Scientist: The core-binding (CB) domain-containing protein from Lachnospiraceae is a helical target that mixes greasy side chains with charged ones. How can a nanobody bury the former without leaving the latter short of partners?

The target sequence is: MNEHLSAFVGYLTDKEKSKSTIESYTRYVKKFLKYVDGNEITKELVMQYRELLERKGSAYSTINLILISINCYFLILEFDLKITD

The starting nanobody is: QVQLQESGGGLVQPGGSLRLSCAASGFTVSNAIVGWFRQAPGKEREFVAASLSRVGSTNYADSVKGRFTISTDNAKNTVYLQMNSLNSGDTAVYYCAAHINRGGLTLTGSGMDYWGQGTQVTVSS

The predicted pose of the binder on its target:
Amino acid sequence: MNEHLSAFVGYLTDKEKSKSTIESYTRYVKKFLKYVDGNEITKELVMQYRELLERKGSAYSTINLILISINCYFLILEFDLKITD
Amino acid sequence: QVQLQESGGGLVQPGGSLRLSCAASGFTVSNAIVGWFRQAPGKEREFVAASLSRVGSTNYADSVKGRFTISTDNAKNTVYLQMNSLNSGDTAVYYCAAHINRGGLTLTGSGMDYWGQGTQVTVSS
Repeated sequence: MNEHLSAFVGYLTDKEKSKSTIESYTRYVKKFLKYVDGNEITKELVMQYRELLERKGSAYSTINLILISINCYFLILEFDLKITD
Repeated sequence: QVQLQESGGGLVQPGGSLRLSCAASGFTVSNAIVGWFRQAPGKEREFVAASLSRVGSTNYADSVKGRFTISTDNAKNTVYLQMNSLNSGDTAVYYCAAHINRGGLTLTGSGMDYWGQGTQVTVSS
């Protein structure tokens, strides 16, 4: 899990994101992974998380950034899995 | 019907360069993970380089970093591997391979979905 977060941070650094942006996106992904609690990450689980954020009253723009961060993390994770073997 | 066709292999002297091409049909390379793997005689196939075009991410095996560059021409739906400073350890059959994301956040198993037939690269003294 932490190894995949390192790859995600590396990707954001390579894309020259600001320190504050990297910290925010990483925090978003960490909170999501805590919600997952080691379960399989599925579309259904992500949709449940979105509903949780909506019920908590998070702004739509904030929810969108969170989902973008999660999607990017997932793409990088899949990339690492496909090239590792 | 997904197809990957490699070209550009051949015989080259140590220190030389080659550019491999992987022409893809049946999918759009910008929506896929496309990469290069190689297999030397008597050895297991190993990762060389790959691109995830949707987010502009690339990865390289340590043995080729700084010498090889993967790139994509979306208009030709083709992925390239520029190989510089070649040495005898680079002699292998090079395969293009792809994984097509079918949408969403679904993780699939390890390994690429589609493979080309390979192109031989030989570095001889």

Colleague: We can compare candidates, each made from the current lead and numbered sequentially along the chain. All structures and outcomes here come from computation, not experiment. The starting nanobody has no reliably predicted position on the target.

Scientist: Is the binder's G56V variant predicted to outperform the starting design?

Colleague: No, it underperforms. Valine adds bulk and restricts the backbone in CDR2, but neither version docks convincingly, so contacts cannot explain the result.

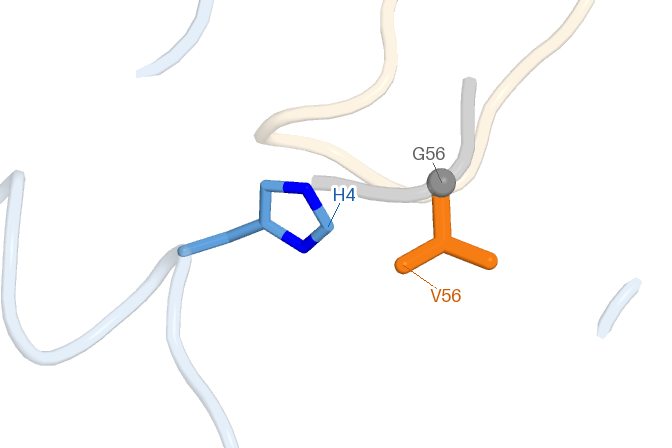
G56V near target H4, with the old binder laid onto the new pose; close-ups show old side chains in gray, new in orange and target residues in blue. Here and below, any dashes link polar atoms that lie close in one sampled model; the text follows the consensus of the predictions, so the two can differ.

Scientist: Do L52R and G109K tend to improve or spoil predicted binding?

Colleague: They tend to spoil it. They add long, positive side chains to CDR2 and CDR3, though where those would land is unresolved.

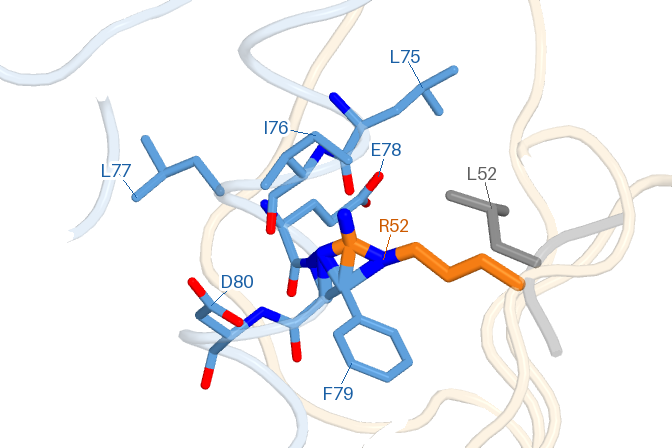
L52R beside target residues L75 through D80.

Scientist: With L52M and T108N, would you expect a stronger or weaker binder?

Colleague: Weaker, as modelled. CDR2 gets a more flexible hydrophobic residue and CDR3 an amide, still without a dependable pose to interpret.

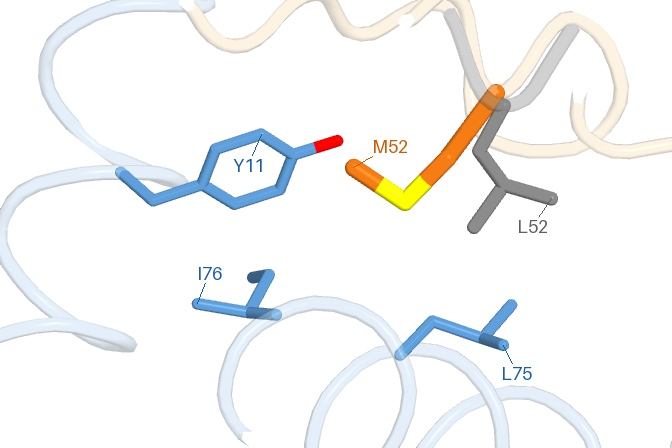
L52M near target Y11, L75 and I76, with the old binder laid onto the new pose.

Scientist: How would binding shift with N59D and T106Q?

Colleague: It is predicted to weaken. This puts an acid in CDR2 and a longer polar side chain in CDR3, but their partners are uncertain.

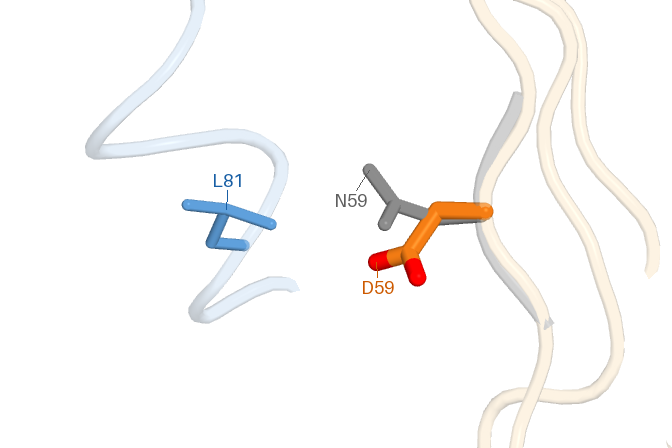
N59D near target L81, with the old binder laid onto the new pose.

Scientist: Is it true that G111E is expected to bind more poorly than the current lead?

Colleague: Yes, that is the prediction. Glutamate adds charge and bulk at a flexible CDR3 glycine, and the docking remains too vague to give a reason.

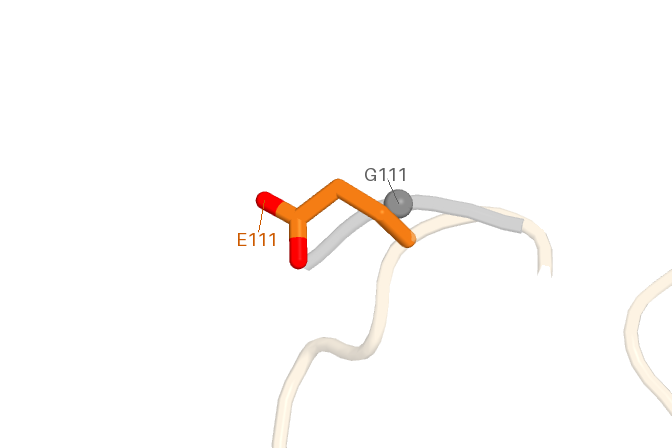
G111E, with the old binder laid onto the new pose and no target residue close enough to draw.

Scientist: Does L105I outperform the current lead in predicted binding?

Colleague: No, they perform alike. Moving a branch on this CDR3 side chain preserves its size and greasiness, and the pose stays unsettled. The starting design remains the lead.

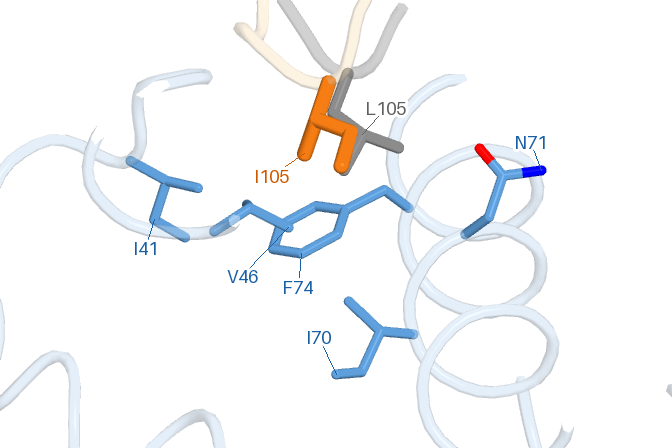
L105I among target I41, V46, I70, N71 and F74.

Scientist: Are G56W and T108W expected to improve or spoil binding?

Colleague: They are expected to spoil it. Large aromatic rings in CDR2 and CDR3 offer more surface to bury, yet no credible interface emerges.

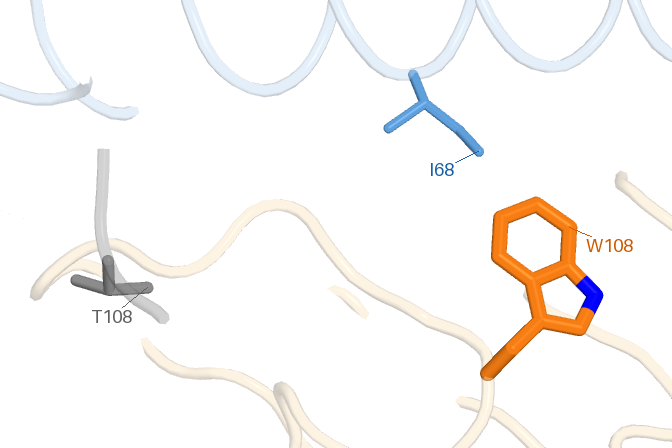
T108W near target I68, with the old binder laid onto the new pose.

Scientist: If S110T were made, would you predict a stronger or weaker binder?

Colleague: Stronger, by prediction, and it becomes the current lead. The nanobody now takes a defined pose, with T110 in CDR3 against target L81. Threonine keeps serine's hydroxyl and adds a methyl, which may suit the leucine or steady the loop.

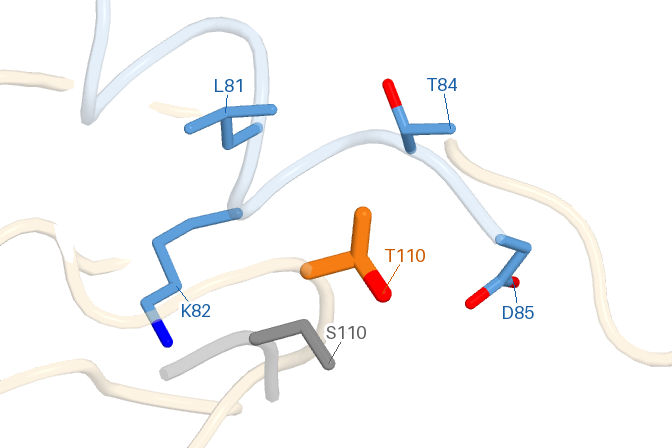
S110T beside target L81, K82, T84 and D85.

Scientist: How would binding shift if that lead took on L52M and G111E?

Colleague: It is predicted to weaken greatly, and the pose becomes unreliable. In the lead, binder L52 rests on target L75 and F79, while the backbone of binder G111 hydrogen-bonds to target L81 and K82. Such a close approach may leave little room for glutamate, though the two changes are not separated here.

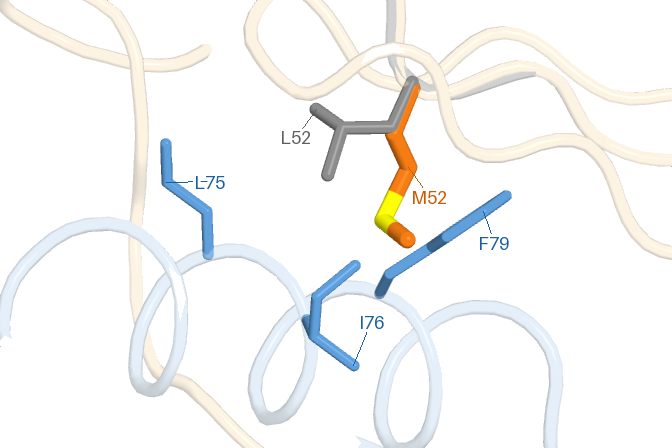
L52M near target L75, I76 and F79, with the variant laid onto the earlier pose.

Scientist: Is it true that I33V is modelled to bind more poorly than the current lead?

Colleague: Yes, far more poorly in the model. I33 in CDR1 lies against target E78, F79 and K82, and with valine no trustworthy pose remains. The difference is only one carbon, which suggests that isoleucine's reach matters.

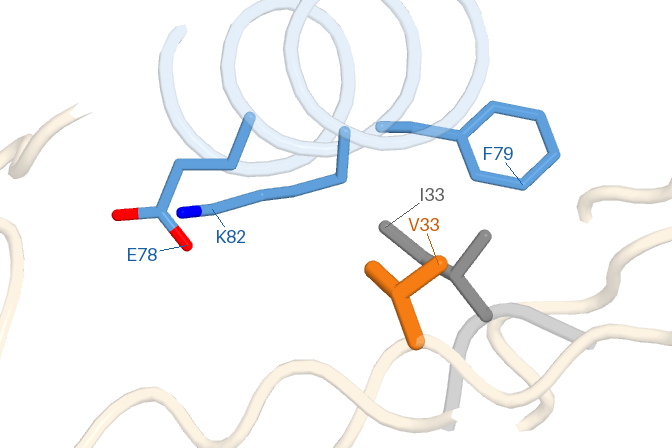
I33V beside target E78, F79 and K82.

Scientist: Is a candidate with L105W, T106S and T108G predicted to outperform the current lead?

Colleague: No, it underperforms badly and loses its defined placement. In the lead's CDR3, L105 contacts target I41, V46 and F74, T106 grazes target E78, and T108 hydrogen-bonds to target K82. Tryptophan might crowd its patch, or glycine might loosen the loop; neither can be singled out.

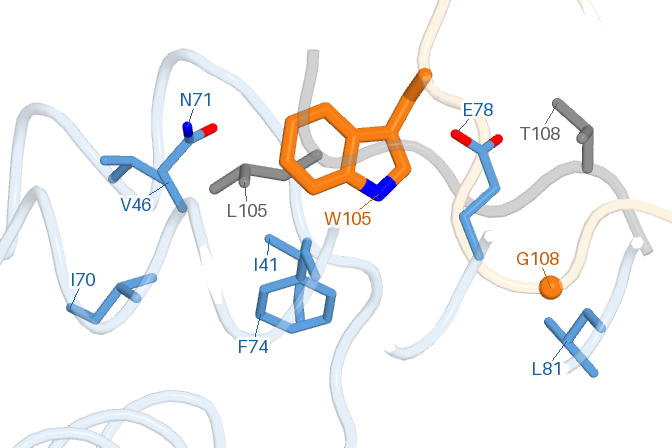
L105W and T108G near target I41, V46, F74, E78 and L81, with the variant laid onto the earlier pose.

Scientist: Do L52S and L105Y tend to improve or spoil predicted binding?

Colleague: They tend to improve it, and both carry forward. Binder Y105 keeps leucine's contacts and extends to target T42, K43 and N71, plausibly because a ring with a hydroxyl suits a greasy patch with polar edges. The smaller binder S52 keeps target F79 but gives up L75. Nearby, binder V55 picks up target L75 and I76, while binder S57 leaves F79. Either change could account for the gain.

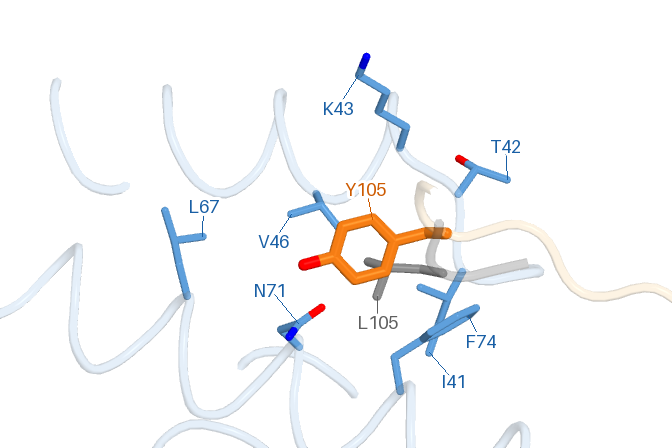
L105Y among target I41, T42, K43, V46, N71 and F74.

Scientist: With N59R and G104I, would you expect a stronger or weaker binder?

Colleague: Stronger, as computed, so both join the lead. Binder R59 retains asparagine's packing against target F79 and I83 and adds a salt bridge to D80. In CDR3, G104 only brushes target F74, whereas I104 presses against N71. Elsewhere, framework R45 meets target D85, and binder N101 loses its hydrogen bond to target E78. Charge pairing and added packing may both help.

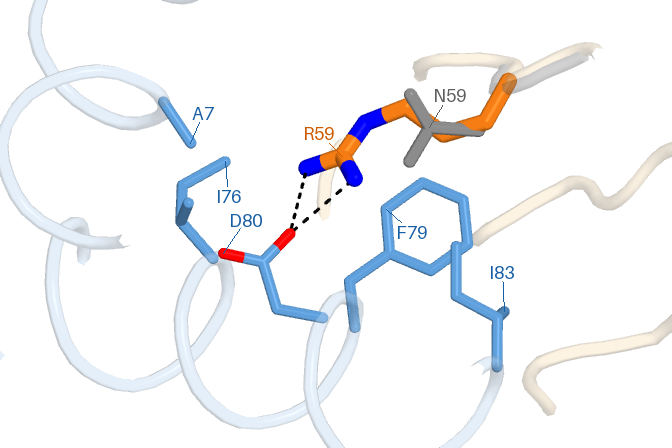
N59R near target F79, D80 and I83.

Scientist: How would binding shift with V55F and H99N?

Colleague: It is predicted to weaken. In CDR2, F55 still touches target Y11, L75 and I76 but lacks valine's backbone hydrogen bond to Y11. In CDR3, N99 keeps target K82 but loses histidine's hydrogen bond and packing with E78. Binder G56 also loses a backbone bond to target K15. These polar losses may outweigh anything the larger ring offers.

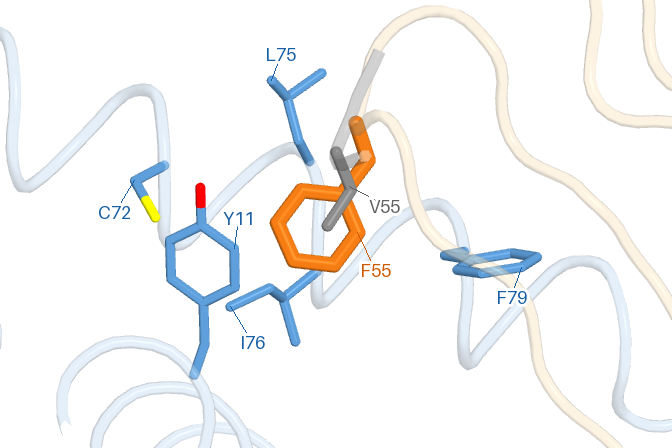
V55F beside target Y11, L75, I76 and F79.

Scientist: Is it true that S52N, H99L and G111D together are expected to bind more poorly than the current lead?

Colleague: Yes, the predicted loss is large, with no clear pose left. Binder N52 adds bulk where serine meets target F79. Leucine cannot reproduce binder H99's hydrogen bond to target E78, and aspartate at 111 may disturb the backbone pairing with target L81. Every candidate with an acid at 111 has fared worse, although three changes share the suspicion here.

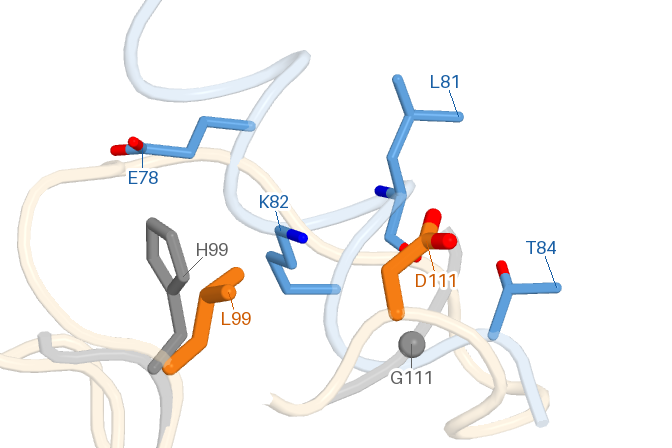
G111D and H99L near target E78, L81, K82 and T84, with the variant laid onto the earlier pose.

Scientist: Is a candidate with S51L, V55I and Y105G predicted to outperform the current lead?

Colleague: Yes, it outperforms, and all three are kept. Binder G105 merely skims the patch that tyrosine covers, but neighbouring I104 moves from target N71 onto I41 and V46, apparently taking over the job. Binder N101 regains its bond to target E78, while binder I33 loses its contact with K82. In CDR2, I55 preserves valine's contacts, and L51, like serine, hardly reaches target F79. The loop rearrangement may explain the gain, but no change is isolated.

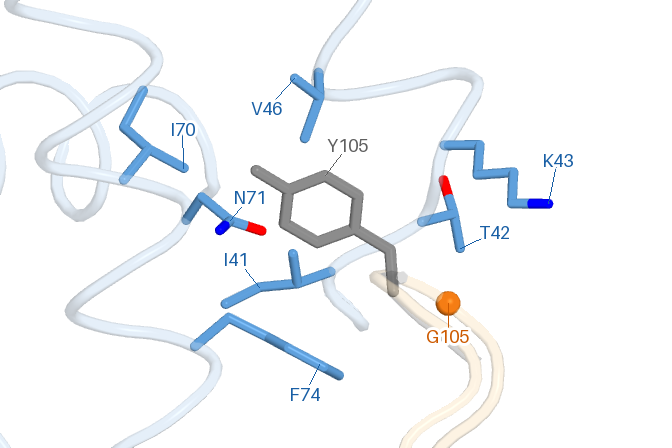
Y105G beside target I41, T42, K43, V46 and F74.

Scientist: Do I104W and T110M tend to improve or spoil predicted binding?

Colleague: They tend to spoil it. Binder W104 keeps target V46 and F74 but trades I41 for I70 and N71. Binder M110 keeps target L81 and adds T84, while binder L107 loses target K82. Other contacts appear too, including a backbone bond from binder G109 to K82, so the contacts do not readily explain the decline.

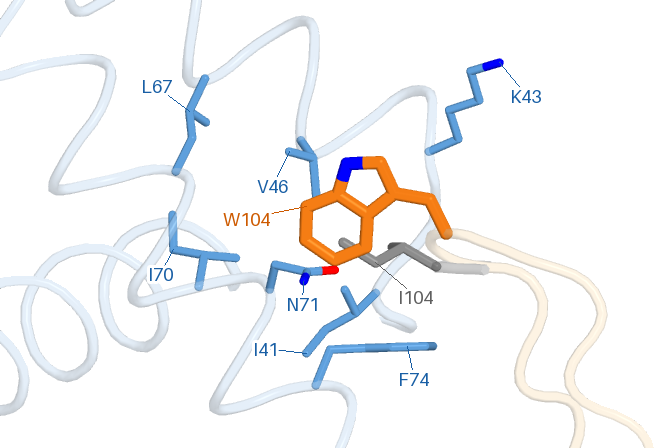
I104W among target I41, V46, I70, N71 and F74.

Scientist: Which design comes out best overall?

Colleague: The one carrying S51L, L52S, V55I, N59R, G104I, L105G and S110T. It is predicted to bind far better than the start, with a confidently modelled interface.

Its sequence is: QVQLQESGGGLVQPGGSLRLSCAASGFTVSNAIVGWFRQAPGKEREFVAALSSRIGSTRYADSVKGRFTISTDNAKNTVYLQMNSLNSGDTAVYYCAAHINRGIGTLTGTGMDYWGQGTQVTVSS

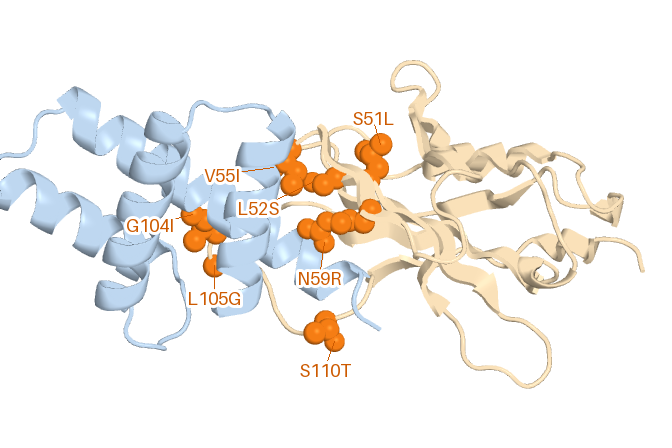
The final complex, with the target pale blue, the binder pale orange and side chains that differ from the start as orange spheres.

Scientist: So what does this target want from a binder?

Colleague: The predictions favor aliphatic side chains on its greasy patches: binder I104 on target I41, V46 and F74, binder L107 on F74, L77 and L81, binder I55 on Y11, L75 and I76, and binder I33 on F79. Framework F37 and F47 cover target I83. Single changes give the clearest support to isoleucine at binder position 33 and threonine at 110.

They also favor partners for the target's charges: binder R59 for D80, R45 for D85, D113 for K82, and hydrogen bonds from H99 and N101 to E78. Binder G111 and M112 pair backbone to backbone with the target's C-terminal stretch. Small residues serve at binder positions 52 and 105 when their neighbours supply the packing.

The predictions argue against shortening binder I33 or putting an acid at 111. More tentatively, since those changes come in combinations, they disfavor replacing H99 or adding tryptophan to CDR3.